# Designing a minibinder for a bacterial histidine kinase

Target, a bacterial histidine kinase (possibly a single domain): MITEIQTDVYRRIVEQTNDAIIFADREGIIRIWNQGAESVFGFPAEEVLGKSLDVIIPEELRKRHWEGYSKAVAKGRTRAGDRVMATRALHKDGSRLYVDMSFAVIVDDSGHTEGALAIGRNITERYLADKALRKHVAEPEIKGKSSE

Starting binder: SGYYFLTPEQLRSPDASDYLLLMIAGGADSEEYYEDLLYAVRVFAARGKLSPEIVAALRKAIPDLPKKWRDKIEAVIKAAQ

Predicted starting complex, target first:
């Protein structure tokens, strides 16, 4: 009874969290897609469960994504460790998203990798505002540095 | 996994160099990544923070970049030395 109540609460915590929570198996197939992920990426869970993470990865980034994914699965940890990293993704409508993501490898009780967890937030408006500000705060011209 | 870029908060962080090293190691084959990397390198150069470690990581990574971007990043490194 206590274990059953705790398990139900864990499921509700994952499902009802406002941040995106995505779990993909060893092959990168989406197995968990919470309400936060639906809000950030625009895909209802029923449209992406059982599909590859490719649905949210820009095509030009897929090669490096899968190289990193494969290494993380093999090593049982990510290169970034506990750091939240900013990356680019795709919305269902085809527009580009910029997201803060924390990645973790999930292992079973025997120490074998089950897959990878991503937790993240949409930072698209902030990124675009910062990028626009870069143009107004002129970058140093390389040709203007002659003393080296 | 894959493509990283540095947020304004990360660029101002005491850990900014660690984030830049992760960005360089991650890499990507896209114009947007090259633009973001060049920008980050310019910010570090302007702040006098292109450490020997960062320069070594850039020199290892930039041969794989298109020549246009390789040349731009190399020029920033040389100007900072």
């Amino acid at each position: 009874m206590i274990t059953e109540i705790q398990t139900d609460v864990y499921r509700r915590i994952v499902e009802q969290t406002n941040d995106a929570i995505i779990f993909a198996d060893r092959e990168g197939i989406i197995r968990i897609w919470n309400q936060g992920a639906e809000s950030v990426f625009g895909f209802p869970a029923e449209e992406v469960l059982g599909k590859s993470l490719d649905v949210i990865i820009p095509e030009e980034l897929r090669k490096r994504h899968w190289e990193g994914y494969s290494k993380a699965v093999a090593k049982g940890r990510t290169r970034a460790g506990d750091r939240v990293m900013a990356t680019r993704a795709l919305h269902k409508d085809g527009s580009r998203l910029y997201v803060d993501m924390s990645f973790a490898v999930i292992v079973d009780d025997s120490g074998h990798t089950e897959g990878a967890l991503a937790i993240g937030r949409n930072i698209t408006e902030r990124y675009l505002a910062d990028k626009a500000l870069r143009k107004h705060v002129a970058e140093p011209e390389i040709k203007g540095k002659s003393s080296e | 996994s894959g493509y990283y870029f540095l947020t304004p908060e990360q660029l101002r962080s005491p850990d900014a160099s660690d984030y830049l090293l992760l960005m360089i190691a991650g890499g990507a084959d896209s114009e947007e990544y090259y633009e973001d990397l060049l920008y980050a390198v310019r910010v570090f150069a302007a702040r006098g923070k292109l450490s020997p470690e960062i320069v070594a990581a850039l020199r290892k990574a930039i041969p794989d970049l298109p020549k246009k971007w390789r040349d731009k990043i190399e020029a920033v490194i040389k100007a900072a030395q």

All structures here, and all verdicts on whether a substitution helps or harms binding, are computed rather than measured.

## Step 1

What does E35L + A75D + Q81L do to the starting binder?

Result: Predicted binding is reduced. Leucine cannot keep the salt bridge from binder Glu35 to target Lys131, while positions 75 and 81 make no steady contact before or after. The lost charge pair is a plausible cause, though not tested alone.

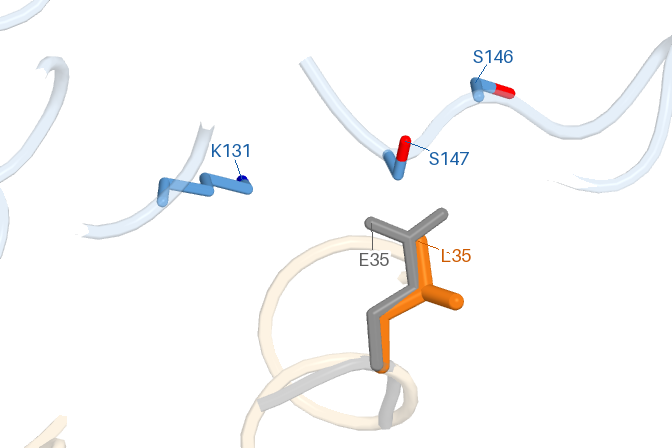
E35L near target Lys131, with the old side chain gray, the new one orange and target residues blue. The close-ups each come from a single predicted structure, whose polar contacts are dashed; the discussion ignores those that don't recur across predictions.

## Step 2

How does D15N + D18Q + A28D fare?

Result: It comes out behind in the prediction. Binder Asp15 and Asp18 both pair with target Arg83, and their neutral replacements give up those salt bridges. The new Asp28 pairs with target Arg88, but apparently does not compensate.

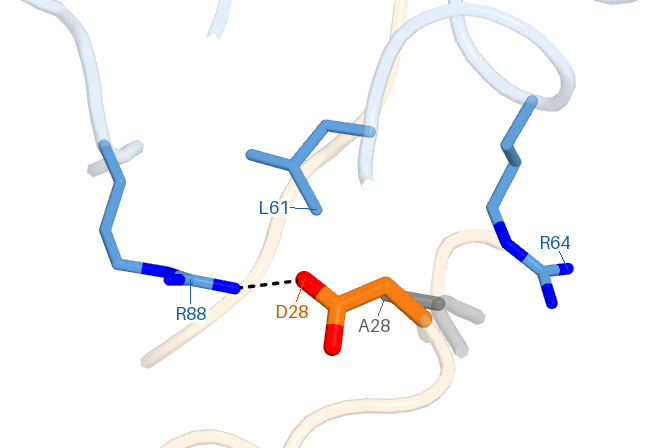
A28D with target Leu61, Arg64 and Arg88.

## Step 3

What follows from A28K + Y39S + V76I?

Result: Computed binding falls sharply, and no reliable complex is modelled. Binder Ala28 lies near target Arg64, which might repel lysine, and serine removes the Tyr39 ring that rests on target Arg134. Val76 has no steady contact. Blame cannot be divided among them.

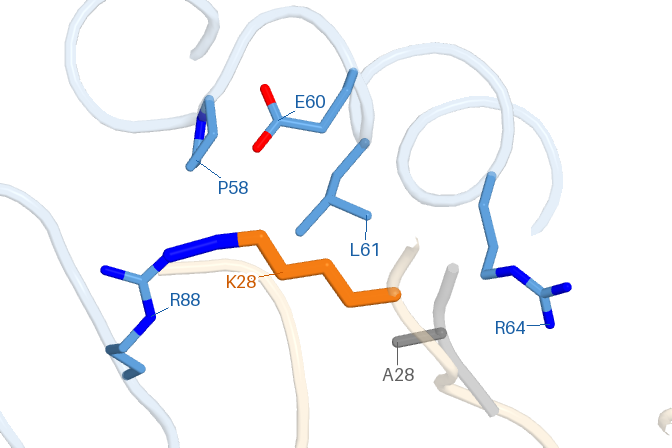
A28K with target Glu60, Leu61, Arg64 and Arg88.

## Step 4

How does the binder respond to F5Q + Q10F + E32A?

Result: The set is predicted to be strongly deleterious, leaving the binding mode uncertain. It removes the binder's Phe5 ring from target Ala86, Thr87, Tyr98, Ile123 and Tyr127, the Gln10 hydrogen bond to the target's Val84 backbone, and the Glu32 charge. Any of these losses could matter.

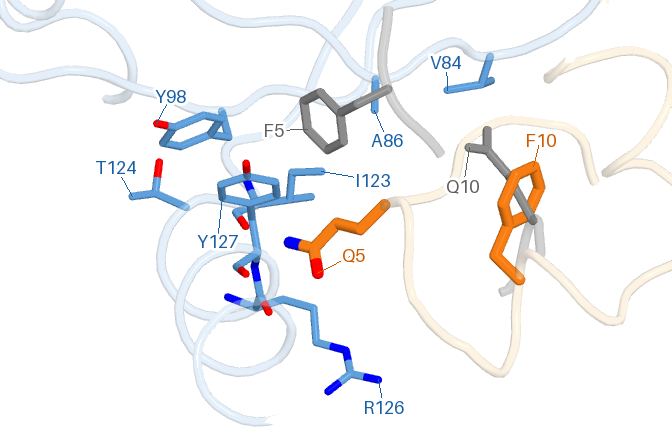
F5Q and Q10F laid onto the earlier design's pose, near target Val84, Ala86, Tyr98, Ile123 and Tyr127.

## Step 5

What is the effect of Y4S?

Result: Predicted binding is essentially unchanged, and Tyr4 stays. Its ring lies against target Met85, whereas serine loses that contact and makes a backbone hydrogen bond to target Arg88. The ring seems dispensable.

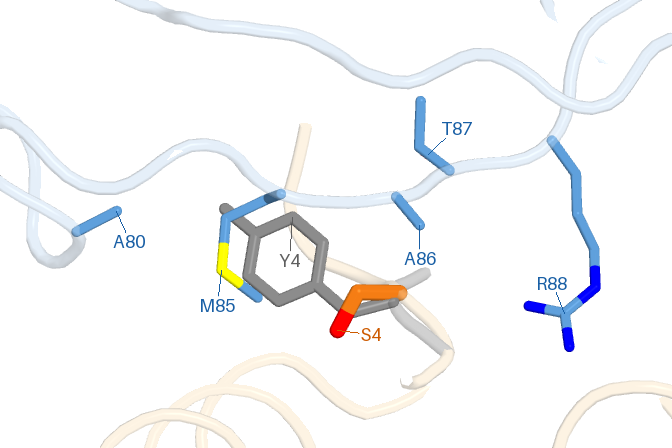
Y4S with target Met85, Ala86, Thr87 and Arg88.

## Step 6

What happens with E9R?

Result: The substitution is predicted to be neutral and is not kept. Binder Glu9, in the first helix, pairs with target Arg126, while arginine finds no steady partner. This salt bridge probably contributes little.

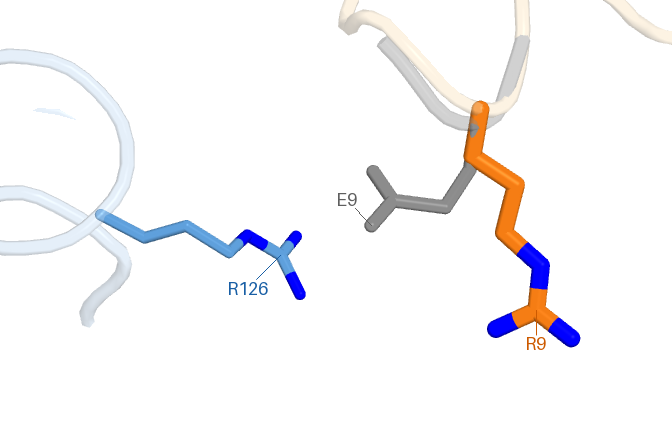
E9R with target Arg126.

## Step 7

Where does S1Y + Y4L + E32R leave the design?

Result: It comes out far behind, with no dependable placement predicted. Binder Ser1 only grazes the target, and Tyr4 has already proved replaceable by serine. Suspicion falls on Arg32, which puts a positive charge where glutamate pairs with target Arg88 and Lys131, but it is not isolated.

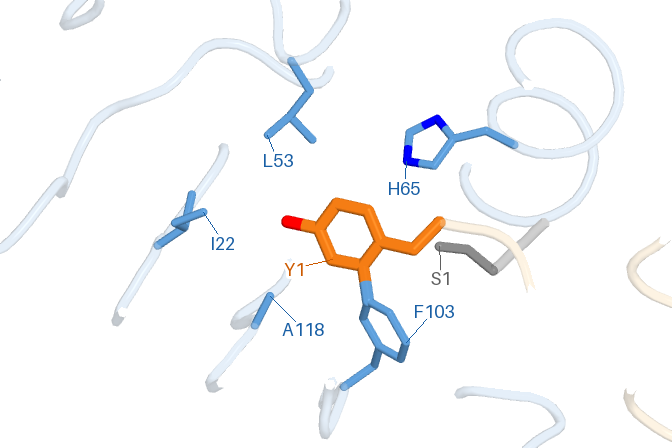
S1Y with target Ile22, Leu53, His65 and Phe103.

## Step 8

What does E32A do alone?

Result: It is expected to reduce affinity greatly, and no convincing complex forms. From the third helix, binder Glu32 makes salt bridges to target Arg88 and Lys131 and hydrogen bonds to target Tyr98 and Tyr127. Alanine can do neither. Losing this network may suffice to explain steps 4 and 7.

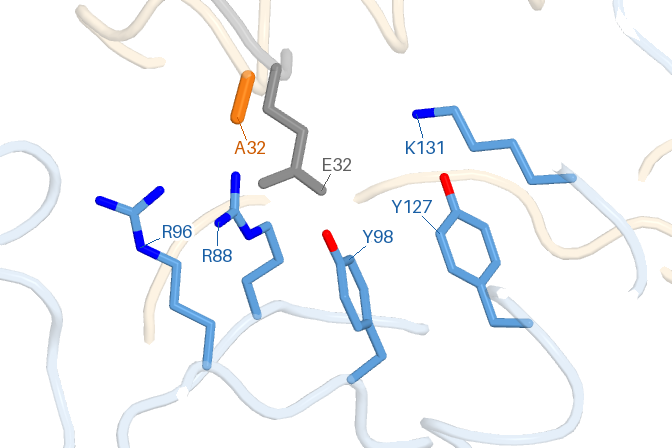
E32A with target Arg88, Arg96, Tyr98, Tyr127 and Lys131.

## Step 9

How does A28G + Y39N + K72R compare?

Result: Computed binding goes down. Binder Asn39 only brushes target Arg134, where tyrosine packed, and Arg72 scarcely reaches the target. Around Gly28, binder Asp29 loses its salt bridge to target Arg64 while Gly26 gains a backbone hydrogen bond to it. No single cause is established.

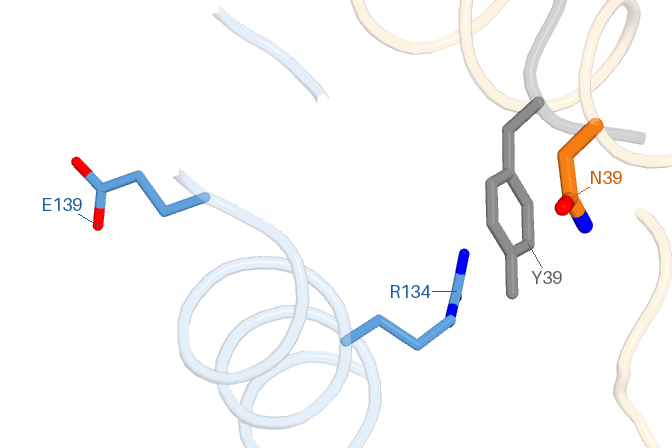
Y39N with target Arg134 and Glu139.

## Step 10

What comes of D29G?

Result: Predicted binding is improved, and this becomes the working design. The binder's loop gives up its salt bridge to target Arg64, with glycine only skimming target Glu60 and Leu61. Elsewhere, binder Tyr4 and Phe5 engage target Arg88 and Asp36 packs against target Tyr127, though Tyr3 and Asp15 lose some contact. A more flexible loop may let the binder settle differently.

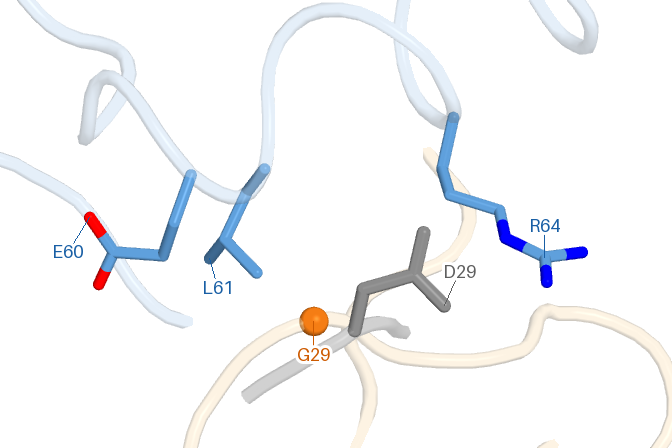
D29G with target Glu60, Leu61 and Arg64.

## Step 11

What does Q10H do to the working design?

Result: It comes out level in the prediction and is set aside. Histidine keeps glutamine's hydrogen bond to the target's Val84 backbone and adds packing on target Met85 and Ala86. Losses elsewhere, including binder Asp15's salt bridge to target Arg83, may offset this.

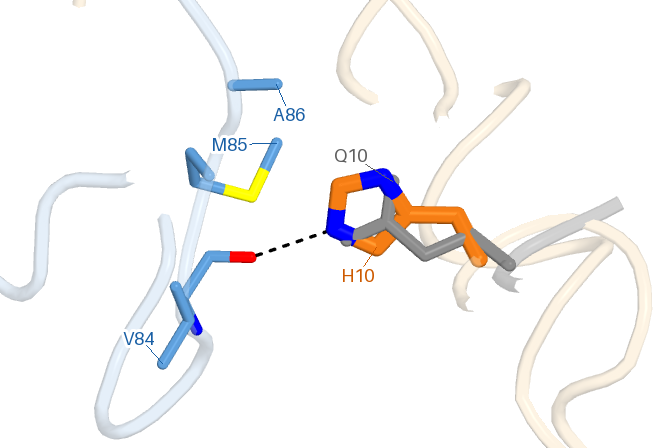
Q10H with target Val84, Met85 and Ala86.

## Step 12

What is the outcome of Y39W?

Result: It is predicted to be deleterious. Tryptophan still lies against target Arg134 and also reaches target Pro140, but binder Tyr4, Phe5 and Asp36 lose interactions with target Arg88. The larger ring may shift the binder unfavorably.

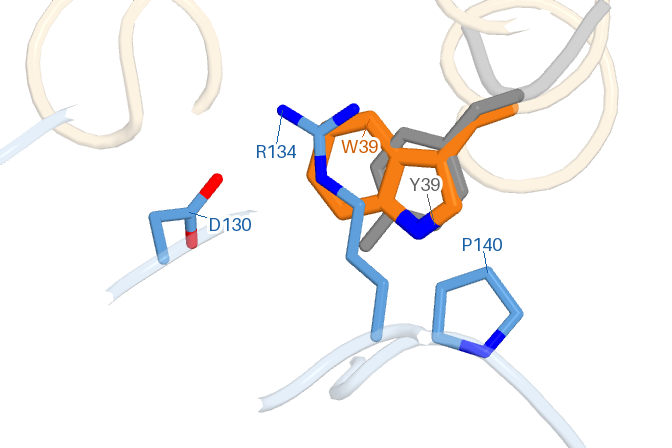
Y39W with target Asp130, Arg134 and Pro140.

## Step 13

How does A28R perform?

Result: It is expected to reduce affinity. Alanine in this binder loop hardly meets target Arg64, while arginine presses against it, bringing like charges together. Repulsion is a likely contributor, and could also apply to the lysine of step 3.

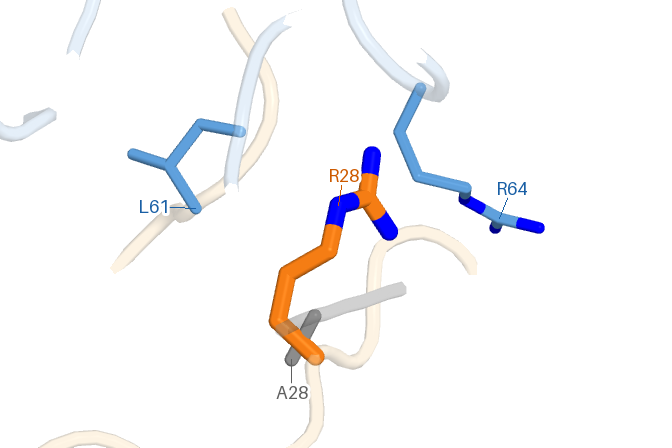
A28R with target Leu61 and Arg64.

## Step 14

What does P63K bring?

Result: Computed binding holds about steady, and Pro63 is retained. Neither residue at this site in the binder's fourth helix makes steady target contact, which fits the outcome despite some contacts gained elsewhere.

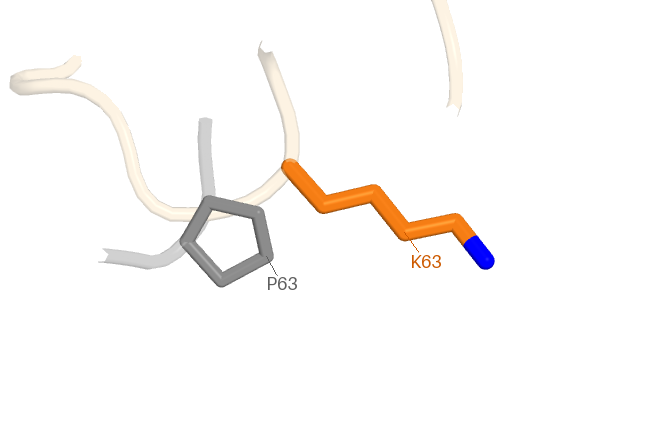
P63K, with no target residue close enough to draw.

## Step 15

What happens with P8V?

Result: Predicted binding is reduced. Both residues, in the binder's first helix, lie against target Asp130, so the local contact does not explain it. Binder Tyr4, Phe5 and Asp36 lose interactions with target Arg88, perhaps because proline's rigidity helps position the N-terminal segment.

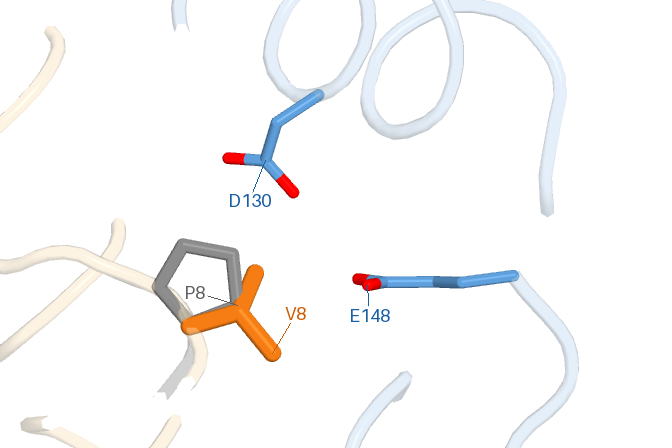
P8V with target Asp130 and Glu148.

## Step 16

How does D36W fare?

Result: Computed binding drops steeply, with no trustworthy arrangement found. In the working design, binder Asp36 pairs with target Arg88, Lys131 and Arg134 and hydrogen-bonds to target Tyr127. A bulky, uncharged ring cannot make those salt bridges and may crowd the site.

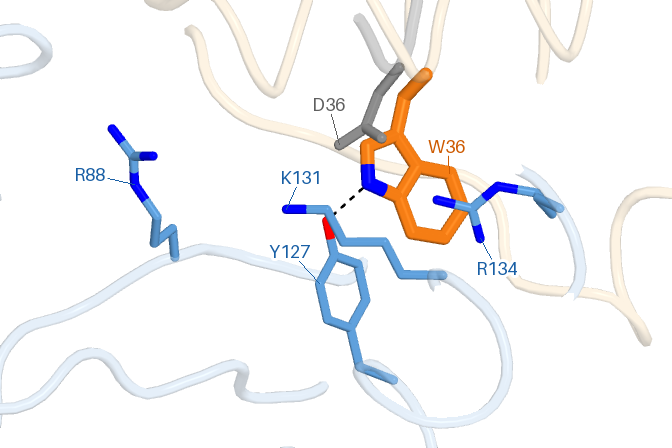
D36W with target Arg88, Tyr127, Lys131 and Arg134.

## Step 17

What is the effect of A25Q?

Result: It is predicted to be neutral, and Ala25 stays. Alanine in the binder's second helix sits against target Arg79, which glutamine only grazes. That small contact appears unimportant.

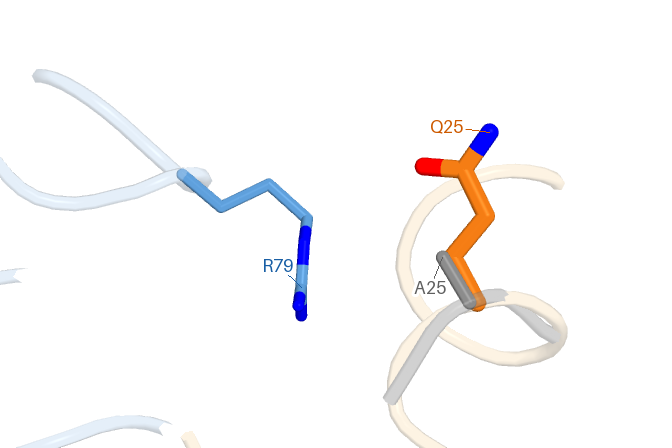
A25Q with target Arg79.

## Step 18

What does Q10H + G29D + S30D do?

Result: It comes out ahead in the prediction and becomes the working design. Binder His10 keeps the bond to target Val84 and packs on target Met85. The restored Asp29 has no steady contact, while Asp30 gains a salt bridge to target Arg88 despite lying near the like-charged target Glu60. Since Q10H alone was neutral, the loop changes may matter, but no substitution can take sole credit.

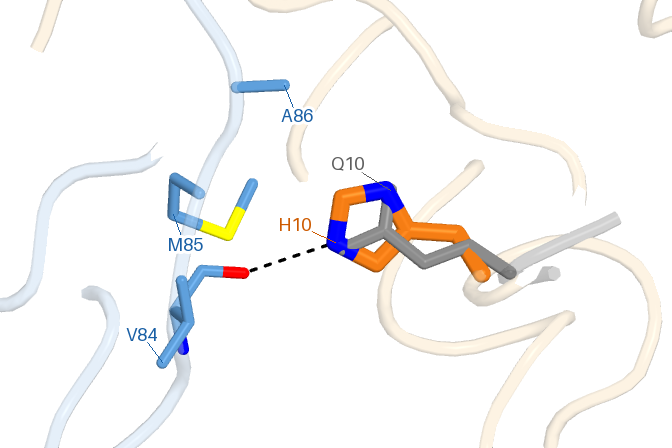
Q10H with target Val84, Met85 and Ala86.

## The final design

The design from step 18 is the best overall, with predicted binding far better than at the start. With Asp29 restored, its net changes are Q10H + S30D.

Final binder: SGYYFLTPEHLRSPDASDYLLLMIAGGADDEEYYEDLLYAVRVFAARGKLSPEIVAALRKAIPDLPKKWRDKIEAVIKAAQ

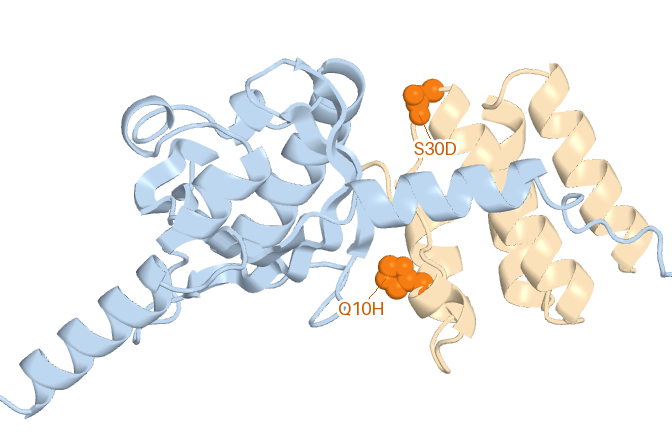
The final complex, with the target pale blue, the binder pale orange and side chains that differ from the start as orange spheres.

## What this target wants

Above all, the predictions favor acidic side chains at binder positions 32 and 36, facing the target's Arg88, Lys131 and Arg134 and hydrogen-bonding to its tyrosines. Replacing either Glu32 with alanine or Asp36 with tryptophan is enough to lose the modelled complex. Binder Asp18, Asp30 and Glu35 add further charge pairs, though none was tested alone.

Packing comes from binder Phe5, whose ring meets target Tyr98, Ile123 and Tyr127, and from Tyr19 and Leu22 against target Met85. These roles rest mainly on the modelled contacts. The predictions also favor proline at binder position 8, tyrosine at 39 and a hydrogen-bond donor such as glutamine or histidine at 10.

Binder positions 4, 9, 25 and 63 tolerate the single substitutions tried. The predictions argue against stripping acids from the third helix, enlarging Tyr39, or placing a positive charge at position 28 beside target Arg64.